The target is a C_GCAxxG_C_C family protein from Geobacteraceae, possibly a single domain of it, and its residues carry no prefix: MSRIQAEQLALAHSESGLHCAESVASAITKLFCPDQAGIVCRMATGFGGGLAGSRQEACGALTGGVLAIGLLCGRTTPEQDRETAYRISTAYRERFMARFGASICQTLRDGFTTDDTRTACRSLTAEAAGMLYDLLQEHGYAVNRF

The starting antibody Fv, with heavy (H:) and light (L:) chains each numbered sequentially, is: VH: EVQLQQSGPVLVKPGASVKISCKASGYTFTKHLIHWVRQSNGKSLEWIGRINPKNDSTSYKHNFKDKASLTVDKSSSTAYMELHSLTSEDSAVYYCARRSPDYWGQGTTLTVSS VL: QAVVTQESALTTSPGETVTLTCRSSTGTLIRGYYINWVQEKPDHLFTGLIAGTKKRIPGVPARFSGSLIGDKAALTITGAQTEDEAIYFCALALIFVMVFGGGTKLTVL

The predicted pose of the binder on its target:
């Protein structure tokens, strides 16, 4: 049920006008920690378009997902566990690289099969949200149902 | 209107290489992707790959990565596909096509025969 | 790799409505990926009909329409004409590759 729901939610966010980072972060957070979805979306805005629209840095679908991971299992003091967030972020990056072959925004865009790069980015963003959804489930995180 | 004009039919021996051209007119060449597609035995279509004339970026179907090389010449609004190490299995009609694809070239028949 | 499946052949009559379908083995259509439709007429005459699953390409007659029905893309010809006898291919536009279906031969009798 829920992987396709994560994908469709990220796609809907992207179609409404949110950037890739906002779309992934918001979709995942709405499913796993809905009370924090608004703040995580705001934190994600600057990562859009390969960091502030430059296209020269990491894809926002990747960085927005890492923000959501941080919300769920990050730390606020050095005594708290860092390794869970690193492990999940590493696994997410590995799935992302295996599926898409690159992490840099412009490099991904250069491979698209359509002139409509916004549509291709939306599809990529939806798939990335699905990947992260599966990964979080595998690591024991439960969807917060309403 | 939009036209894609391809080079004429080619007959070559196994092991050869060939370069097929696709001259575009009727639109801004750098605005749209060019796809290459082949049709064997008058039936199925195989997508080979595509090129973005704006920045020369390419992507290929896995089985064509070592078979085909796509280039463009912006000054002449012409796309090229070079096919390498030809075998009789490569005999087909080859098409260039724009965008979705929406407009197609007339096709270039390639015959590889010993 | 995605496999794109179409009916091998369909028969209709002039004036009838006929619907051709196109399905991806990976369920990608419900994930927002697009199907494009292409017509092949005799002597290898290829023209695009539909892009982005639903959008008619300029110059294509209004009797052609594209839609998404469940997990399938559909090409509907409303009021088929004898000149619509052709082979119809769908093309699944994935992020980095495109995959053609096997084509549907439409006969108009």
């Amino acid at each position: 049920m829920s992987r396709i729901q994560a994908e469709q939610l990220a796609l809907a966010h992207s179609e409404s006008g949110l950037h890739c980072a906002e779309s992934v972060a918001s979709a995942i957070t709405k499913l796993f920690c809905p009370d924090q979805a608004g703040i995580v979306c705001r934190m994600a805005t600057g990562f859009g378009g390969g960091l502030a629209g430059s296209r020269q840095e990491a894809c926002g679908a990747l960085t927005g997902g890492v923000l959501a991971i941080g919300l769920l299992c990050g730390r606020t003091t050095p005594e708290q566990d860092r390794e869970t967030a690193y492990r999940i972020s590493t696994a997410y990056r590995e799935r992302f690289m295996a599926r898409f072959g690159a992490s840099i925004c412009q490099t991904l865009r250069d491979g698209f099969t359509t002139d409509d790069t916004r549509t291709a980015c939306r599809s990529l963003t939806a798939e990335a949200a699905g990947m992260l959804y599966d990964l979080l489930q595998e690591h024991g995180y439960a969807v917060n149902r309403f | 209107e939009v036209q894609l004009q391809q080079s004429g039919p080619v007959l070559v021996k196994p092991g050869a290489s060939v370069k097929i051209s696709c001259k575009a007119s009727g639109y801004t060449f750098t605005k749209h992707l060019i796809h290459w597609v082949r049709q064997s035995n008058g039936k199925s279509l195989e997508w080979i790959g595509r090129i973005n004339p704006k920045n020369d970026s390419t992507s290929y179907k896995h089985n064509f990565k070592d078979k085909a090389s796509l280039t463009v010449d912006k000054s002449s609004s012409t796309a090229y596909m070079e096919l390498h190490s030809l075998t009789s299995e490569d005999s087909a009609v080859y098409y260039c096509a724009r965008r979705s694809p929406d407009y197609w070239g007339q096709g270039t028949t390639l015959t590889v025969s010993s | 790799q995605a496999v794109v499946t179409q009916e091998s052949a369909l028969t209709t009559s002039p004036g009838e409505t006929v619907t051709l379908t196109c399905r991806s083995s990976t369920g990608t259509l419900i994930r927002g990926y697009y199907i494009n439709w292409v017509q092949e007429k005799p002597d290898h005459l290829f023209t695009g009909l539909i892009a982005g699953t639903k959008k008619r390409i300029p110059g294509v007659p209004a009797r052609f329409s594209g839609s998404l029905i469940g997990d399938k893309a559909a090409l509907t010809i409303t009021g088929a004409q004898t000149e619509d006898e052709a082979i119809y291919f769908c093309a699944l536009a994935l992020i980095f590759v495109m995959v053609f279906g096997g084509g549907t031969k439409l006969t108009v009798l």

Every structure and binding effect described here is computed, not measured.

## Round 1: L:G32

L:G32->R replaces a CDR-L1 glycine that only grazes target L11 and S123. Is predicted binding preserved?

It is preserved and improved, so this variant becomes the current lead. The arginine forms salt bridges with E7 and E127, packs against L11 and hydrogen-bonds to S123, while L:R31 switches from E7 to E15. A long, positive side chain probably helps by reaching acidic helix surfaces that glycine cannot.

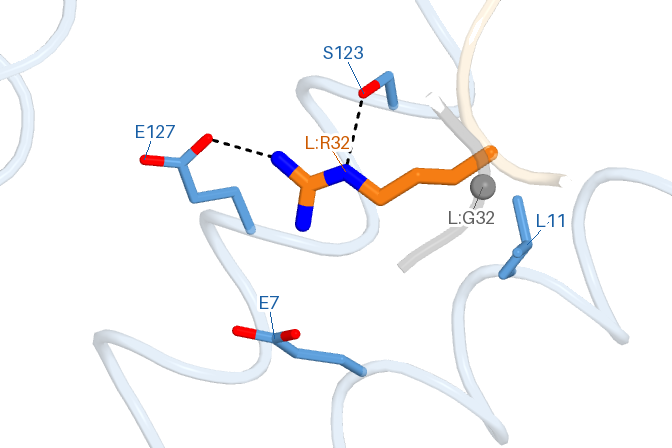
L:G32->R is shown beside E7, L11, S123 and E127, with the old residue gray, the new one orange and the target's residues blue. Dashes in these pictures mark polar contacts in a single prediction; a bond that most other predictions lack is treated as absent in the text.

## Round 2: L:F96

L:F96->R changes a CDR-L3 phenylalanine that rests against F100, G111 and F112. Would discarding it mean missing a better binder?

No, predicted binding falls sharply. Arginine keeps only the F100 contact, and neighboring L:I95 loses its backbone hydrogen bond with T113. This aromatic patch likely suits a nonpolar ring much better than a charge.

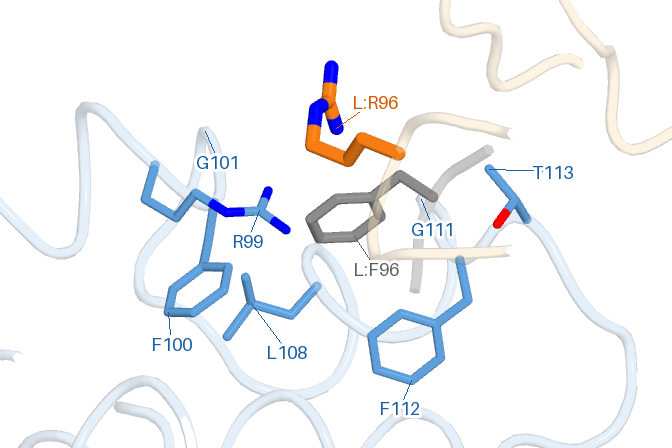
L:F96->R is shown with target R99, F100, G111, F112 and T113.

## Round 3: Along CDR-L3

L:A93->G, L:I95->A and L:M98->K come together. L:I95 packs against F112, S123 and L124, whereas the other two only brush the loop around T113. Gain, loss or wash?

The prediction is a loss. L:A95 keeps F112 and the backbone bond with T113 but no longer reaches S123 or L124. L:G93 loses touch, and L:K98 stays marginal. Thinner packing at L:95 is a plausible cause, though the three effects cannot be separated.

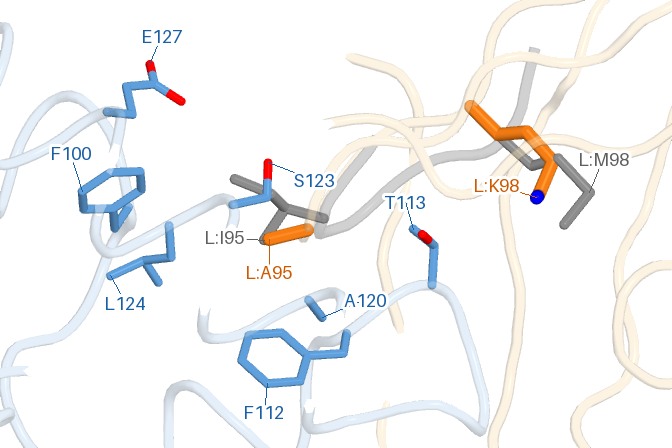
L:I95->A and L:M98->K are shown with F112, T113, S123 and L124.

## Round 4: CDR-H3 and CDR-L1

H:R99->K alters a salt-bridge partner of D115, L:L29->I a residue lying against E7 and Q8, and L:R31->G one that touches L11 and pairs with E15. Does the set improve or worsen binding?

It worsens predicted binding. The lysine hardly reaches D115, the isoleucine shifts to I4 and Q8, and the glycine has no stable contact. L:R32 also loses its E127 salt bridge. Giving up charge pairs may account for the decline, but no substitution is tested alone.

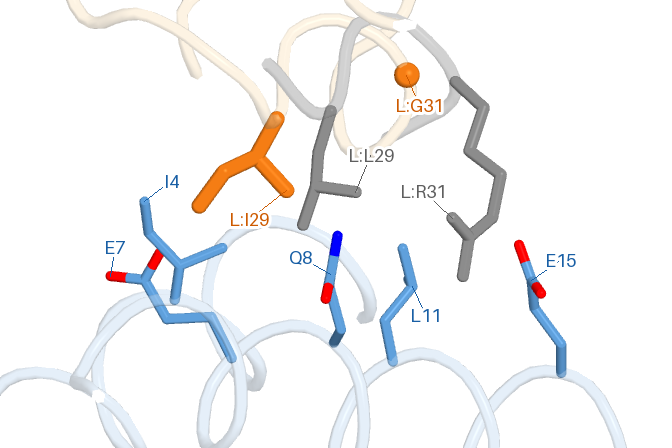
L:L29->I and L:R31->G are shown with I4, E7, Q8, L11 and E15.

## Round 5: L:R32

L:R32->L replaces the arginine that bridges E7 and E127 and contacts L11 and S123. Does binding survive?

It survives and is predicted to improve, making this the current lead. Leucine packs against E7 and Q8, with a backbone hydrogen bond to S123. L:Y33 regains its starting contacts with S123 and E127, although L:R31 lets go of L11 and E15. Since both arginine and leucine outrank glycine, filling this space may matter more than charge.

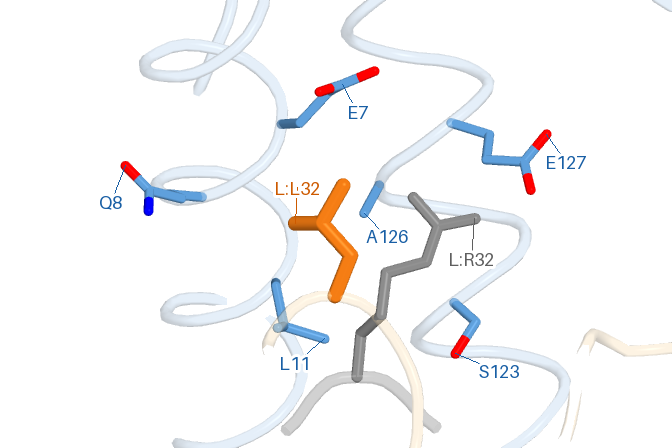
L:R32->L is shown with E7, Q8, L11, S123 and E127.

## Round 6: Three glycines

H:H32->G changes a histidine hydrogen-bonded to D115, L:L32->G the leucine against E7 and Q8, and L:A93->G an alanine skimming T113. Would skipping this variant cost us a better binder?

No, computed binding is far weaker. H:G32 scarcely meets D115, L:G93 remains marginal, and L:G32 keeps only its backbone bond to S123. L:Y33 loses S123 and E127. Emptying L:32 probably contributes, given the earlier rounds, and added loop flexibility may too.

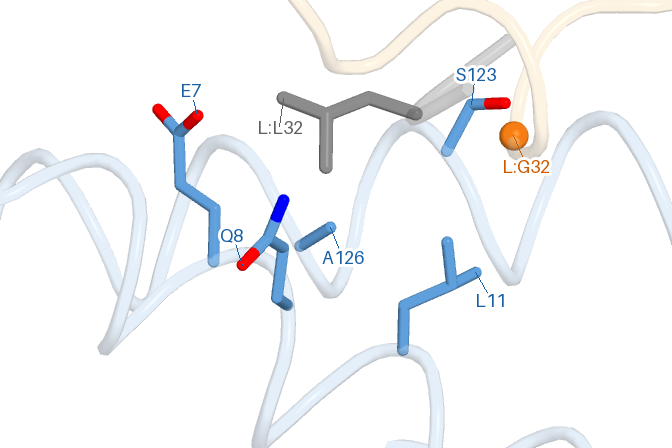
L:L32->G is shown with E7, Q8, L11 and S123.

## Round 7: H:S57

H:S57->G removes a CDR-H2 side chain that touches D110 and hydrogen-bonds to its backbone. Is that a gain, a loss or a wash?

It is a predicted wash, and the current lead stays. Glycine makes no lasting contact, but H:R50 and H:N55 still engage D110, which may make the serine dispensable.

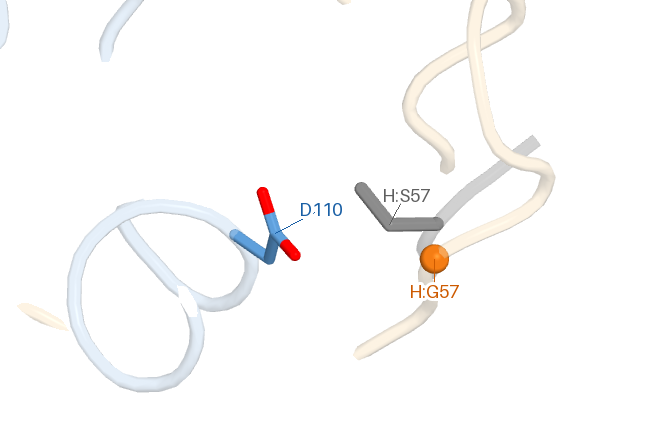
H:S57->G is shown beside D110.

## Round 8: L:L29

L:L29->P changes a CDR-L1 leucine that, in the current lead, leans on I4. Will binding get better or worse?

Much worse, by prediction. Proline only glances off E7 and Q8, L:L32 loses E7, and L:Y33 loses S123 and E127. Proline restricts the backbone and lacks an amide hydrogen, so it may unsettle the loop that positions these neighbors.

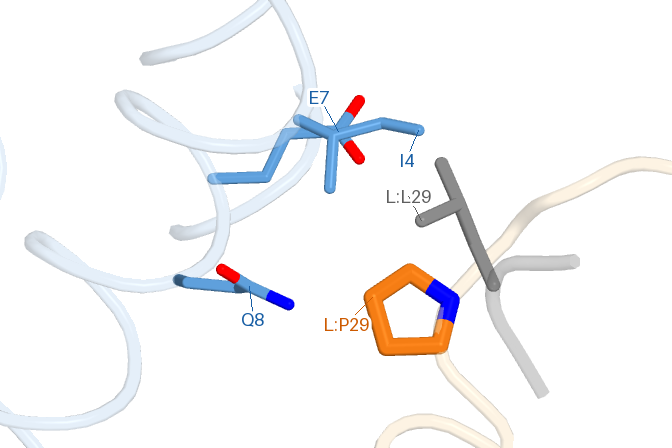
L:L29->P is shown with I4, E7 and Q8.

## Round 9: Across three loops

H:H32->G removes the histidine at D115, L:L32->R replaces the leucine at E7 and Q8, and L:L94->Y changes a CDR-L3 leucine that hardly meets target R99. Is binding preserved?

Yes, and it is predicted to improve, so all three enter the current lead. L:Y94 packs against S123 and E127 and hydrogen-bonds to E127, taking over from L:Y33. L:R32 pairs with E7 and lies against L11. H:G32 has little contact with D115, and H:R99 now packs there without a salt bridge. Tyrosine's ring and hydroxyl seem well suited to this polar helix face, but the credit belongs to the combination.

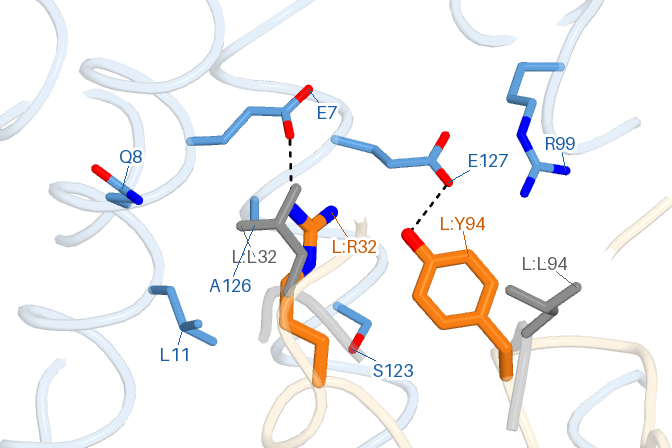
L:L32->R and L:L94->Y are shown with E7, L11, S123 and E127.

## Round 10: L:V97

L:V97->E changes a CDR-L3 residue that has a backbone hydrogen bond to T113. Would passing it over mean missing an improvement?

No, it is expected to bind about the same and is not adopted. Glutamate keeps the bond and adds nothing, suggesting that the backbone does the work here.

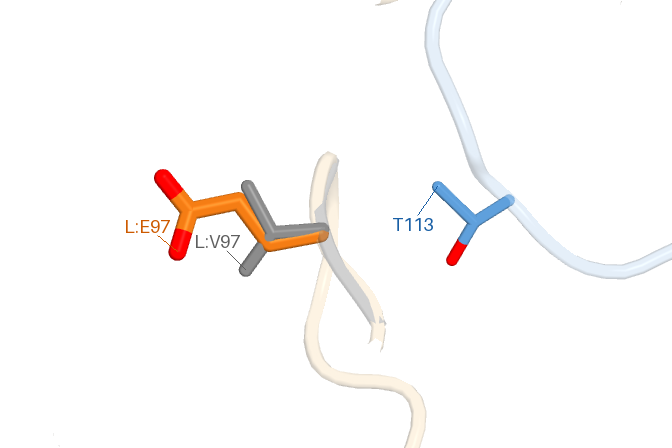
L:V97->E is shown beside T113.

## Round 11: L:L29 again

L:L29->A shortens the leucine, which now rests on Q8. Is this a gain, a loss or a wash?

The model calls it a wash, and the leucine stays. Alanine makes no persistent contact, so this packing appears to be worth little. That supports blaming proline's earlier effect on backbone geometry.

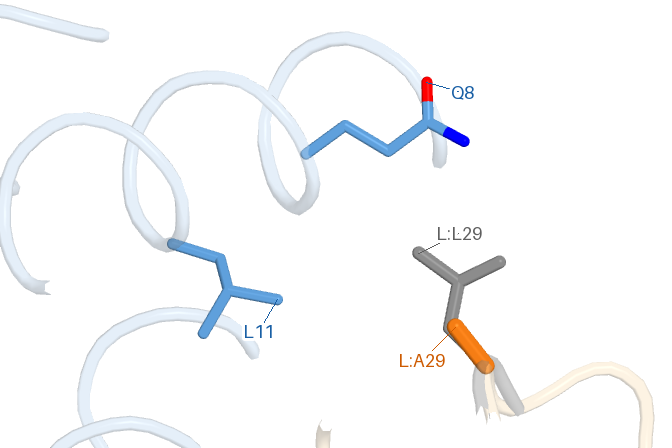
L:L29->A is shown with Q8 and L11.

## Round 12: Both chains

H:S57->F changes the serine at D110, H:R99->V the arginine against D115, and L:I95->S the isoleucine against F112, S123 and L124. Do they help or hurt?

They hurt predicted binding badly. No reliable bound arrangement emerges, so contacts cannot explain the result. A polar serine in a greasy site is one suspect, but added bulk near D110 or lost charge near D115 could also matter.

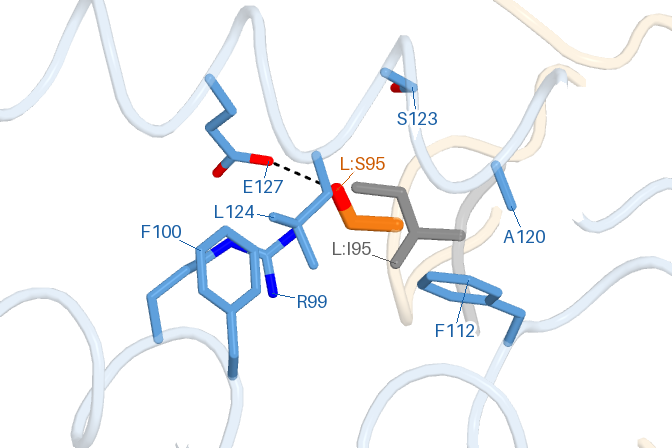
L:I95->S is shown with F100, F112, S123 and L124.

## Round 13: L:V97 again

L:V97->D puts a short, acidic side chain on the residue that bonds to T113. Does binding hold up?

Yes, predicted binding is essentially preserved, and the current lead is unchanged. The backbone bond persists, and L:F96 picks up L108 without evident benefit. As with glutamate, the side chain seems to matter little.

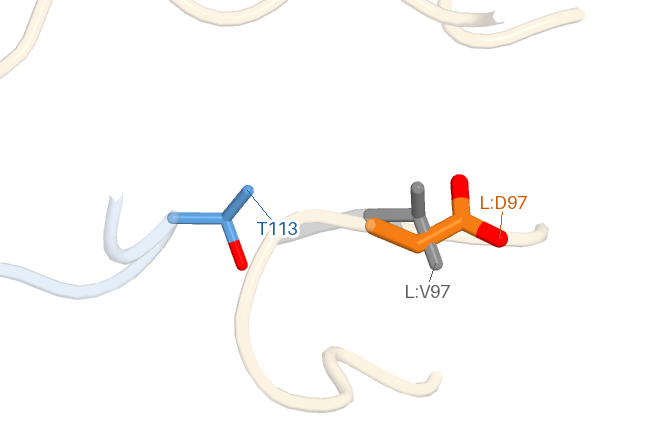
L:V97->D is shown beside T113.

## Round 14: Around the target loop

H:G32->V changes the glycine near D115, L:Y34->H a tyrosine lying across T114, D116 and T119, and L:V97->Q the residue bonded to T113. Would dropping this set forfeit a better binder?

No, modelled binding declines. Histidine misses T119, valine still only grazes D115, and glutamine keeps the backbone bond. H:L33 loses its backbone bond to D115, although H:R99 recovers its salt bridge. Given the tolerance at L:97, the other two substitutions are likelier causes.

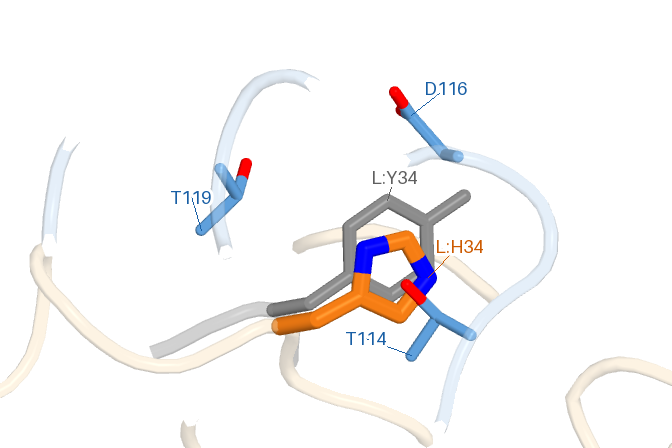
L:Y34->H is shown with T114, D116 and T119.

## Round 15: Three side chains

H:G32->Y changes the glycine near D115, L:R32->L the arginine at E7 and L11, and L:I95->V the isoleucine against F112, S123 and L124. Do they add up to a gain, a loss or a wash?

They give a predicted loss. H:Y32 packs on D115 while H:R99 loses that contact. L:L32 gives up the E7 salt bridge and lies against L11, S123 and A126, and L:V95 trades S123 for F100. The contacts point to no clear cause. Leucine at L:32 helped earlier, so either its value depends on its neighbors or the other substitutions outweigh it.

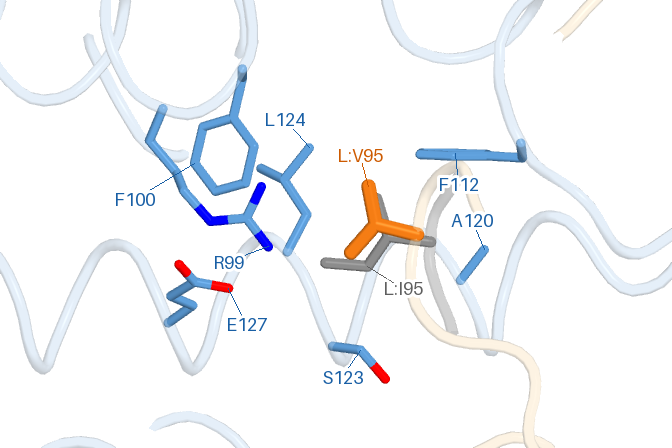
L:I95->V is shown with F100, F112, S123 and L124.

## What the predictions favor

The best design comes from round 9. It carries H:H32->G, L:G32->R and L:L94->Y, and is predicted to bind far better than the start: VH: EVQLQQSGPVLVKPGASVKISCKASGYTFTKGLIHWVRQSNGKSLEWIGRINPKNDSTSYKHNFKDKASLTVDKSSSTAYMELHSLTSEDSAVYYCARRSPDYWGQGTTLTVSS VL: QAVVTQESALTTSPGETVTLTCRSSTGTLIRRYYINWVQEKPDHLFTGLIAGTKKRIPGVPARFSGSLIGDKAALTITGAQTEDEAIYFCALAYIFVMVFGGGTKLTVL

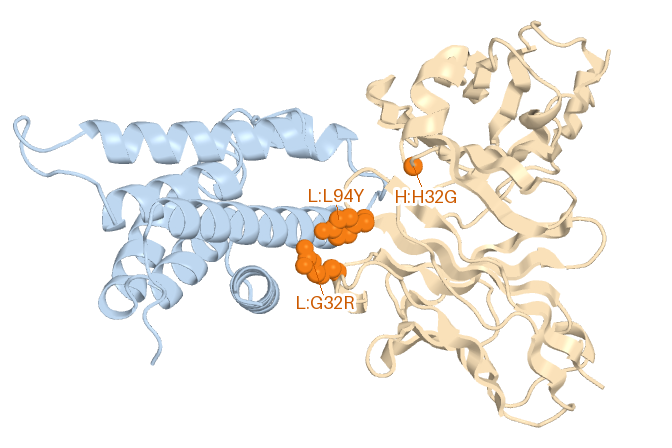
The final complex shows the target in pale blue, the binder in pale orange and the changed side chains as orange spheres.

The predictions favor a nonpolar anchor in CDR-L3, with aromatic L:F96 against F100, G111 and F112, and L:I95 against F112, S123 and L124. Backbone bonds from L:95 and L:97 hold T113. On the helices, they favor a substantial side chain at L:32, arginine or leucine depending on context, with L:R31 near E15 and a tyrosine reaching E127, supplied here by L:Y94.

The target's D110 to T119 stretch is held by hydrogen bonds from H:R50, H:N55 and H:L33, and by packing from H:R99 and L:Y34, though none of these is tested alone. H:57 tolerates glycine, L:29 alanine and L:97 an acidic residue.

The clearest things to avoid are arginine at L:96 and proline at L:29. Shrinking L:I95, replacing H:R99 and returning L:32 to glycine also look unfavorable, although that evidence comes mostly from combined substitutions.